The starting design is a helical minibinder of 64 residues with no convincing predicted position on its target, an acyl carrier protein from an unclassified Mesorhizobium. Nobody has measured binding here: every structure and outcome is computed.

Target sequence: MAEKVVEPGKLNMFSNDDPRKIFLDEVKNIIGDNEICLDDNFFDVGGDSLIAAELQANLDKSNNWRSPQLDEIIEAATFGDLYERICIRNHPSK

Starting binder: SRSIEILLKYIYSADELIQFIEIAKEHDSDYNKGMARMVFEVRKDEFSDDEVSEVEEALDALNN

Predicted starting complex, target first:
């Protein structure tokens, strides 16, 4: 079994309104692991294709990012990479 | 899109497809509903008649 290493507060020190915190809280809720951080890989924390579908559906409900596709969730090296791929700030209108 | 290719890599059996359909229904996900239908169209010739009937029942429940 993979042992998850999480340093409290390192990547989890976001305000409640920060889209990164909202994103990470959704990941934590879906996978059922409150120690997940942005440096973690989806499969290393217990993700599979069915959990990916559930995560996709929940992330699709938010206006804080564009809706991810299943391949984006499965293929991202980390949750941080996934967030950066879908976050609106990577595609500023200005 | 690549999502269908990825799902075909992970969803082989009728039971796995039914689980995916139930996730799509629970979350009311139009994206996953569409993906489930596409996977079924690709896989249904590989399923037994009983398995096809089970998947079709699950797909029909998406309309409720």
């Amino acid at each position: 079994m993979a042992e998850k290493v999480v340093e409290p507060g390192k990547l989890n020190m976001f305000s409640n309104d920060d889209p990164r915190k909202i994103f990470l809280d959704e990941v934590k809720n879906i996978i059922g692991d409150n120690e997940i951080c942005l440096d973690d890989n989806f499969f290393d924390v217990g993700g599979d294709s069915l959990i990916a579908a559930e995560l996709q559906a929940n992330l699709d409900k938010s206006n804080n990012w564009r809706s991810p596709q299943l391949d984006e969730i499965i293929e991202a090296a980390t949750f941080g990479d996934l967030y950066e791929r879908i976050c609106i700030r990577n595609h500023p209108s200005k | 899109s690549r999502s269908i290719e990825i799902l075909l890599k992970y969803i082989y059996s009728a039971d796995e497809l039914i689980q995916f359909i139930e996730i799509a229904k629970e979350h009311d996900s139009d994206y996953n509903k569409g993906m489930a239908r596409m996977v079924f169209e690709v896989r249904k010739d590989e399923f037994s008649d009983d398995e096809v009937s089970e998947v079709e029942e699950a797909l029909d429940a998406l309309n409720n």

Each step makes one mutation in the running best binder, and only improvements are carried forward.

Problem: Weaker or stronger, the binder with N32L?

Solution: Far stronger, the prediction says. With leucine replacing asparagine in helix 3, the binder takes up a well-defined position, with L32 against target A53 and L70. A nonpolar side chain probably suits this greasy patch better than an amide, which is costly to bury. N32L becomes the running best.

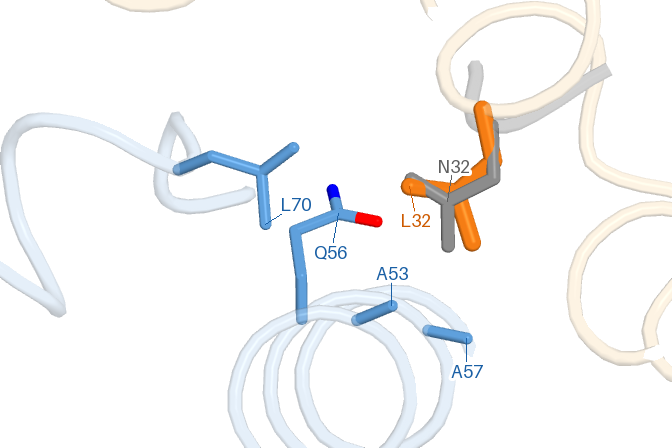
N32L, with the old side chain in gray, the new one in orange, and target A53, Q56, A57 and L70 in blue. Here and below, any dashes link polar atoms that lie close in one sampled model; the description keeps to bonds found in a majority of the models.

Problem: Is L32S expected to increase affinity for the target?

Solution: No, a large decrease is expected. The binder no longer has a reliable placement. Serine is small and polar, and presumably cannot cover target A53 and L70 as leucine does.

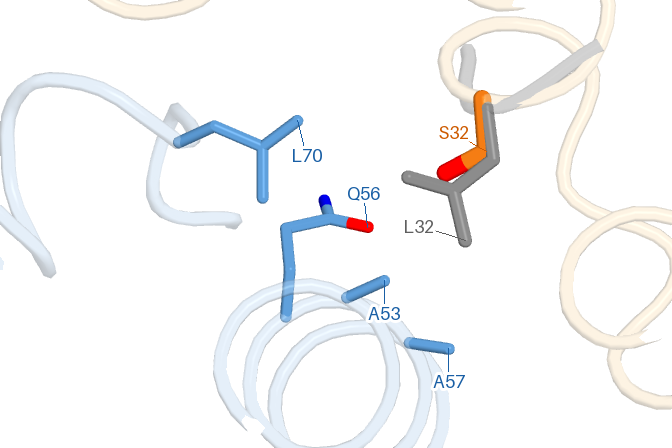
L32S overlaid on the earlier design's pose, beside target A53, Q56, A57 and L70.

Problem: Is predicted binding enhanced by I6S?

Solution: No, it is essentially unaltered. Isoleucine in helix 1 rests against target D71, I74 and E75. Serine still touches the first two and hydrogen bonds to E75, which may make up for its smaller nonpolar surface. I6 stays.

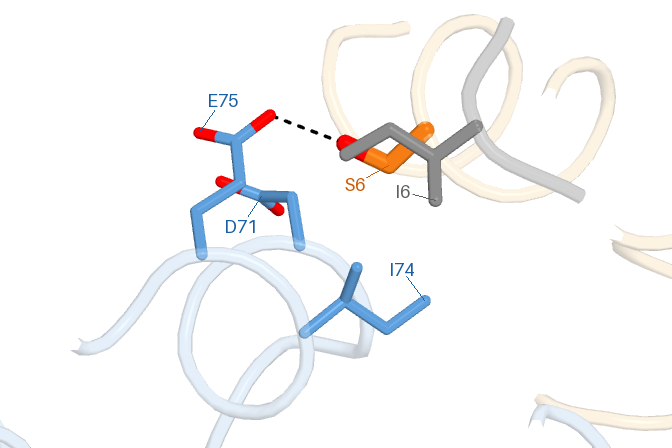
I6S with target D71, I74 and E75.

Problem: Does M35L outperform the running best at modelled binding?

Solution: No, they perform alike. Either side chain reaches from helix 3 to target L70, as one might expect of a conservative swap. Binder I11 loses touch with target S49, and binder L32 with target L70, at no apparent cost.

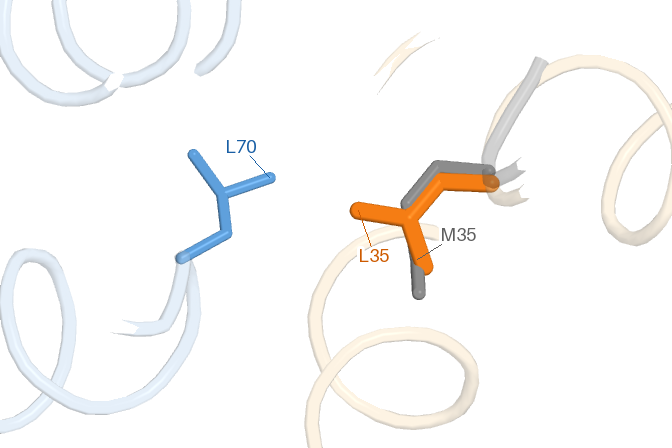
M35L next to target L70.

Problem: Gain, loss or no change from L32T?

Solution: A large predicted loss. The defined arrangement around target A53 and L70 disappears. Threonine offers a methyl group that serine lacks, but it is likely still too short and polar to stand in for leucine.

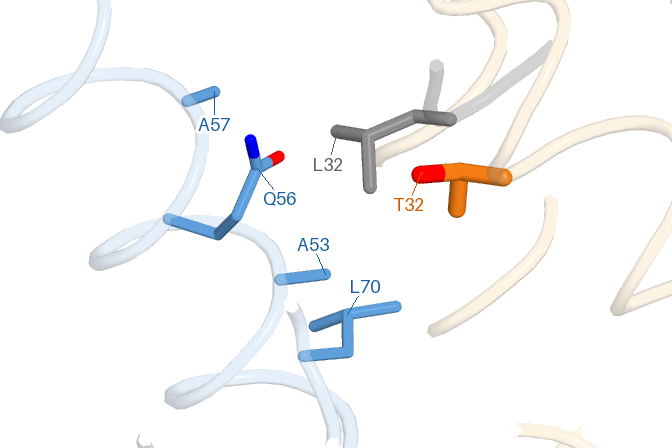
L32T with target A53, Q56, A57 and L70.

Problem: Is the binder with I23L predicted to be weaker or stronger?

Solution: Weaker. From helix 2, isoleucine spans target L50, A53 and E54, whereas leucine meets only L50. The two are isomers, so the position of the branch seems to matter. Binder E26 also ends its close approach to the like-charged target E54, but any relief is not enough.

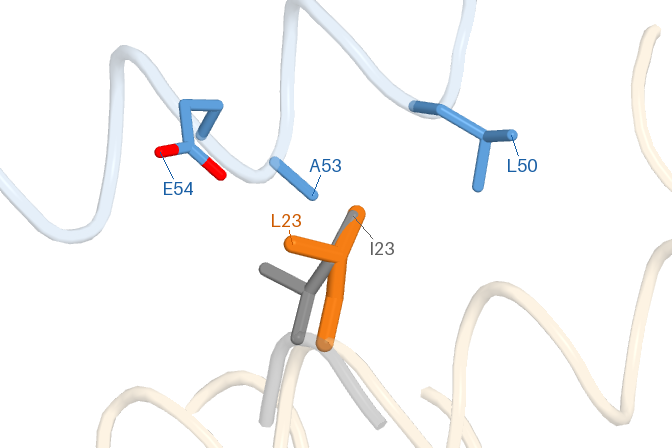
I23L with target L50, A53 and E54.

Problem: Should we expect L32W to raise affinity?

Solution: No, a steep drop is expected. The model can no longer place the binder with any certainty. Tryptophan is hydrophobic, but its rigid double ring is probably too bulky for leucine's spot by target A53 and L70.

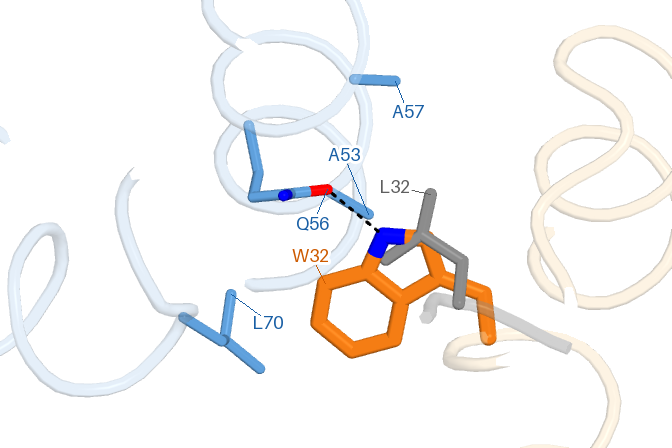
L32W with target A53, Q56, A57 and L70.

Problem: Does Q19R enhance computed binding?

Solution: No, it stays much the same. Both glutamine and arginine lean from helix 2 onto target L50. Each has a stem of methylene groups, which may be all this contact needs.

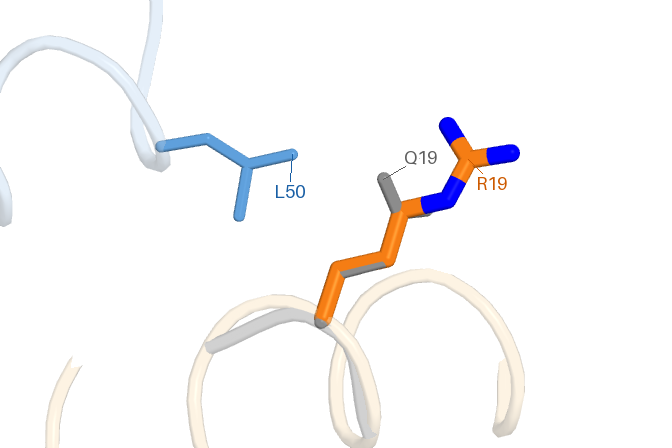
Q19R beside target L50.

Problem: Is L32E predicted to bind better than the running best?

Solution: No, it underperforms badly, and no clear binding mode remains. Putting glutamate against target A53 and L70 would mean stripping water from a charge, a plausible reason for the loss.

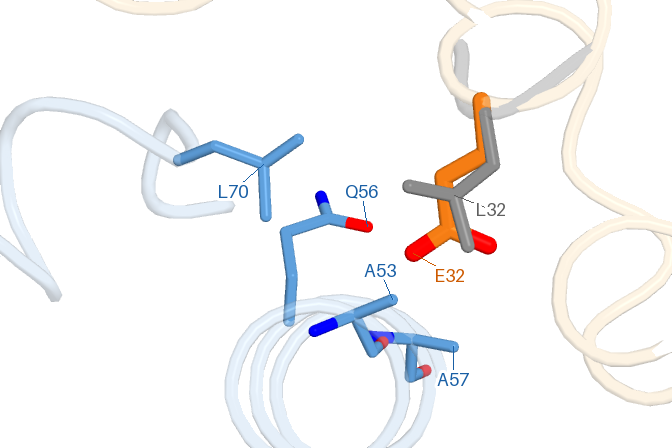
L32E superimposed on the earlier design's pose, with target A53, Q56, A57 and L70.

Problem: Gain, loss or no change from Y10M?

Solution: A predicted gain. Tyrosine in helix 1 touches only target F43, while methionine keeps that contact and adds target D48, S49 and I74. Its flexible chain may follow the surface better than a flat ring can. Binder F20 loses contact with target L50, yet N32L/Y10M becomes the running best.

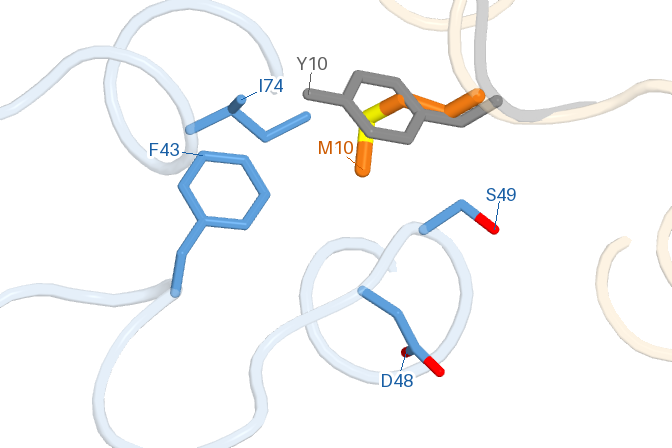
Y10M among target F43, D48, S49 and I74.

Problem: Weaker or stronger, the binder with E54R?

Solution: Neither, by prediction. This is the binder's own E54, in helix 4. It makes no lasting contact with the target as glutamate or arginine, which likely explains why reversing the charge matters so little.

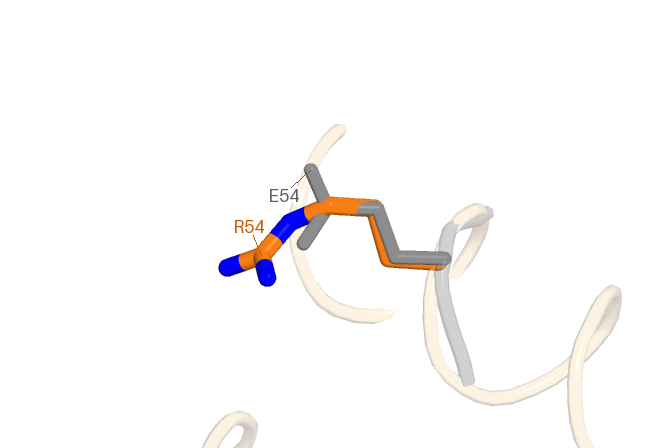
E54R on the binder, with no target residue near enough to draw.

Problem: Is E26R expected to increase affinity?

Solution: No, no change is expected. Glutamate in helix 2 sits near the equally negative target E54, and arginine turns that pairing into a salt bridge. The contacts look better, so they do not explain the flat result. E26 stays.

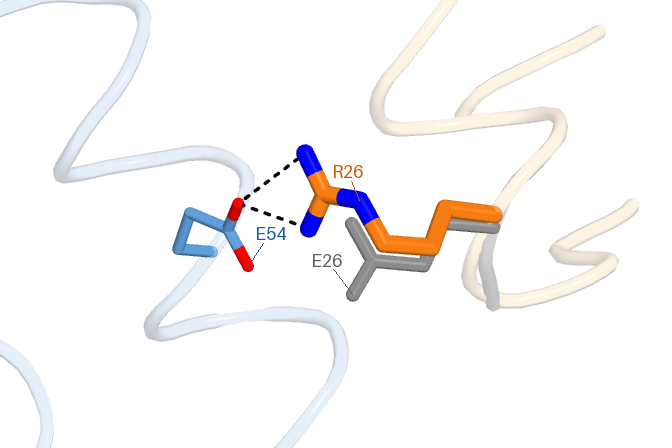
E26R with target E54.

Problem: Is modelled binding enhanced by S3N?

Solution: No, it is diminished. Serine, early in helix 1, hydrogen bonds to both the backbone and side chain of target D71. Asparagine bonds to target Q69 and the backbone of L70 and D71, and still touches D71, but loses the bond to its carboxylate. The compact hydroxyl may simply fit better.

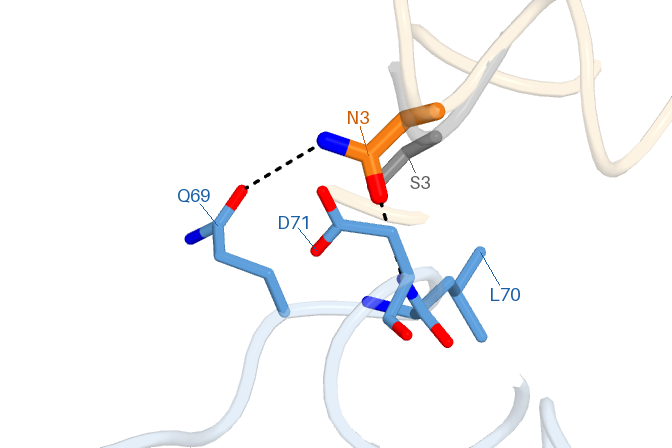
S3N with target Q69, L70 and D71.

Problem: Does I6L beat the running best at predicted binding?

Solution: No, the two are level. Leucine keeps isoleucine's contacts with target D71, I74 and E75. Elsewhere, binder R2 settles against target E75, binder M35 meets target L70, and binder F20 trades target L70 for S49, all with no net benefit.

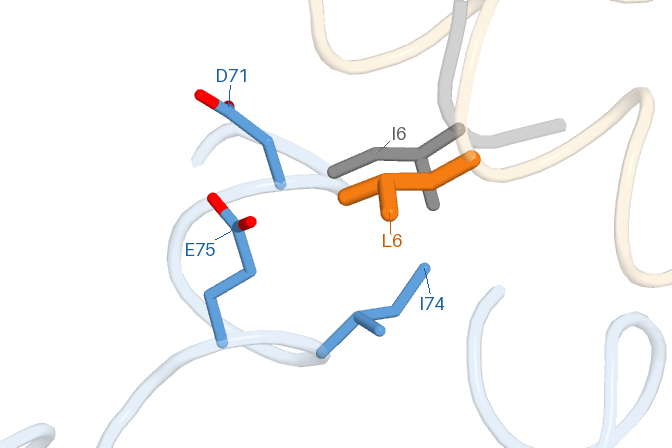
I6L with target D71, I74 and E75.

Problem: Gain, loss or no change from E57A?

Solution: No change in the prediction. Neither glutamate nor alanine engages the target consistently from this helix 4 site. Binder M35 picks up a contact with target L70, to no evident effect.

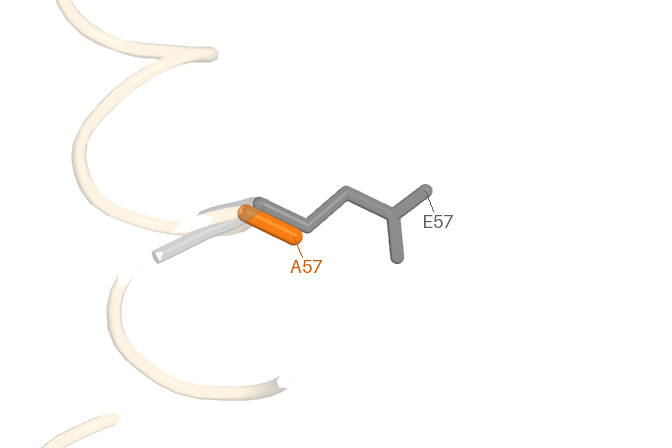
E57A, with no target residue close enough to show.

Problem: Does D28G make the modelled binder weaker or stronger?

Solution: Neither. Glycine removes a charge and allows more backbone freedom in the loop between helices 2 and 3, but neither residue has a steady hold on the target. Binder M35 again gains contact with target L70.

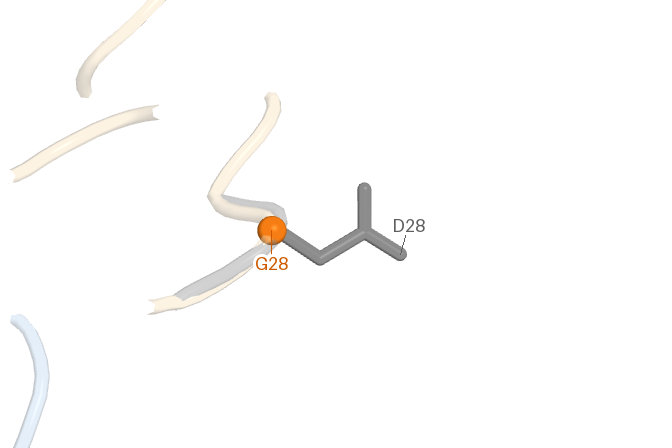
D28G, with no target residue within drawing range.

Problem: Is higher affinity expected from Y31L?

Solution: No, it is expected to stay about the same. Tyrosine in helix 3 lies against target Q56, Q69 and L70 and hydrogen bonds to the L70 backbone. Leucine keeps only Q56. The contacts do not explain why so much can go without a penalty.

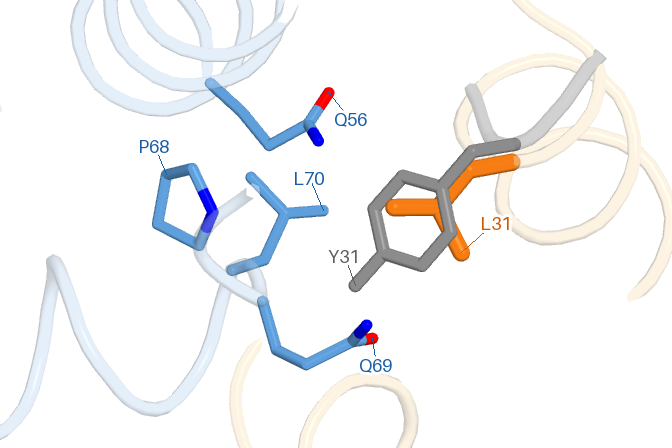
Y31L with target Q56, P68, Q69 and L70.

Problem: Does I6T enhance predicted binding?

Solution: No, it is essentially unchanged. Like serine earlier, threonine keeps contact with target D71 and I74 and swaps isoleucine's packing against E75 for a hydrogen bond. This partly charged, partly greasy patch seems to accept either chemistry.

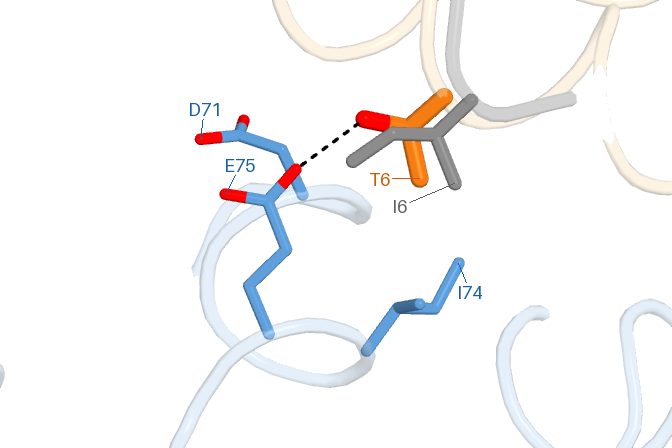
I6T with target D71, I74 and E75.

Problem: Does R2M outperform the running best at computed binding?

Solution: No, they come out alike. Methionine preserves arginine's contact with target D71 at the start of helix 1 but gives up the salt bridge to target E75. That ion pair may be worth little because water competes for both charges.

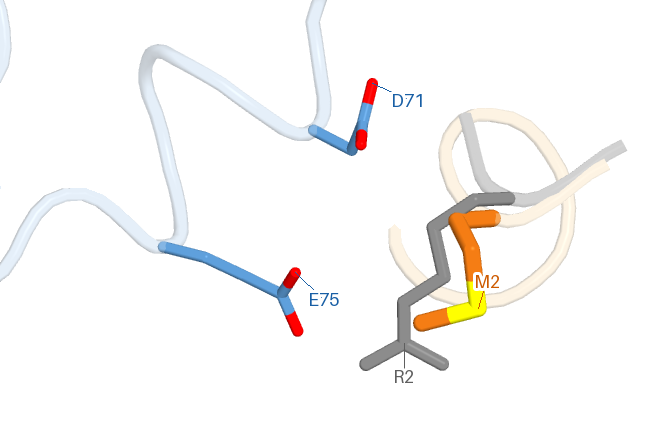
R2M with target D71 and E75.

The best design overall is N32L/Y10M, which has a confidently modelled interface and is predicted to bind far better than the start.

Final binder: SRSIEILLKMIYSADELIQFIEIAKEHDSDYLKGMARMVFEVRKDEFSDDEVSEVEEALDALNN

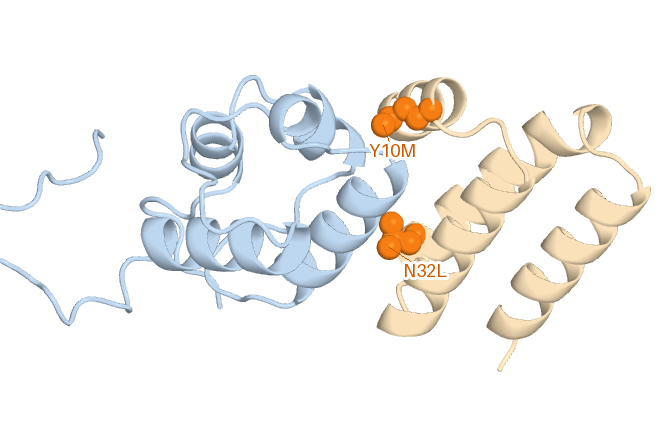
The final complex, with the target in pale blue, the binder in pale orange, and the N32L and Y10M side chains as orange spheres.

The predictions favor nonpolar side chains of the right shape over the target's L50, A53, L70 and I74. Binder position 32 matters most among those tested: it wants leucine against target A53 and L70, and the polar, charged and bulky alternatives all fare far worse. Position 10 prefers flexible methionine to tyrosine, reaching from target F43 to I74. Position 23 prefers isoleucine across target L50, A53 and E54, and position 3 prefers serine, hydrogen bonded to target D71.

Binder positions 2, 6, 19, 26, 31 and 35 tolerate the swaps tried, as do 28, 54 and 57, which lack steady target contacts. Although the site carries several acidic residues, neither adding a salt bridge nor removing one shifts predicted binding. The things to avoid are polarity or excess bulk at 32, and seemingly mild swaps that alter a close fit, such as leucine at 23 or asparagine at 3.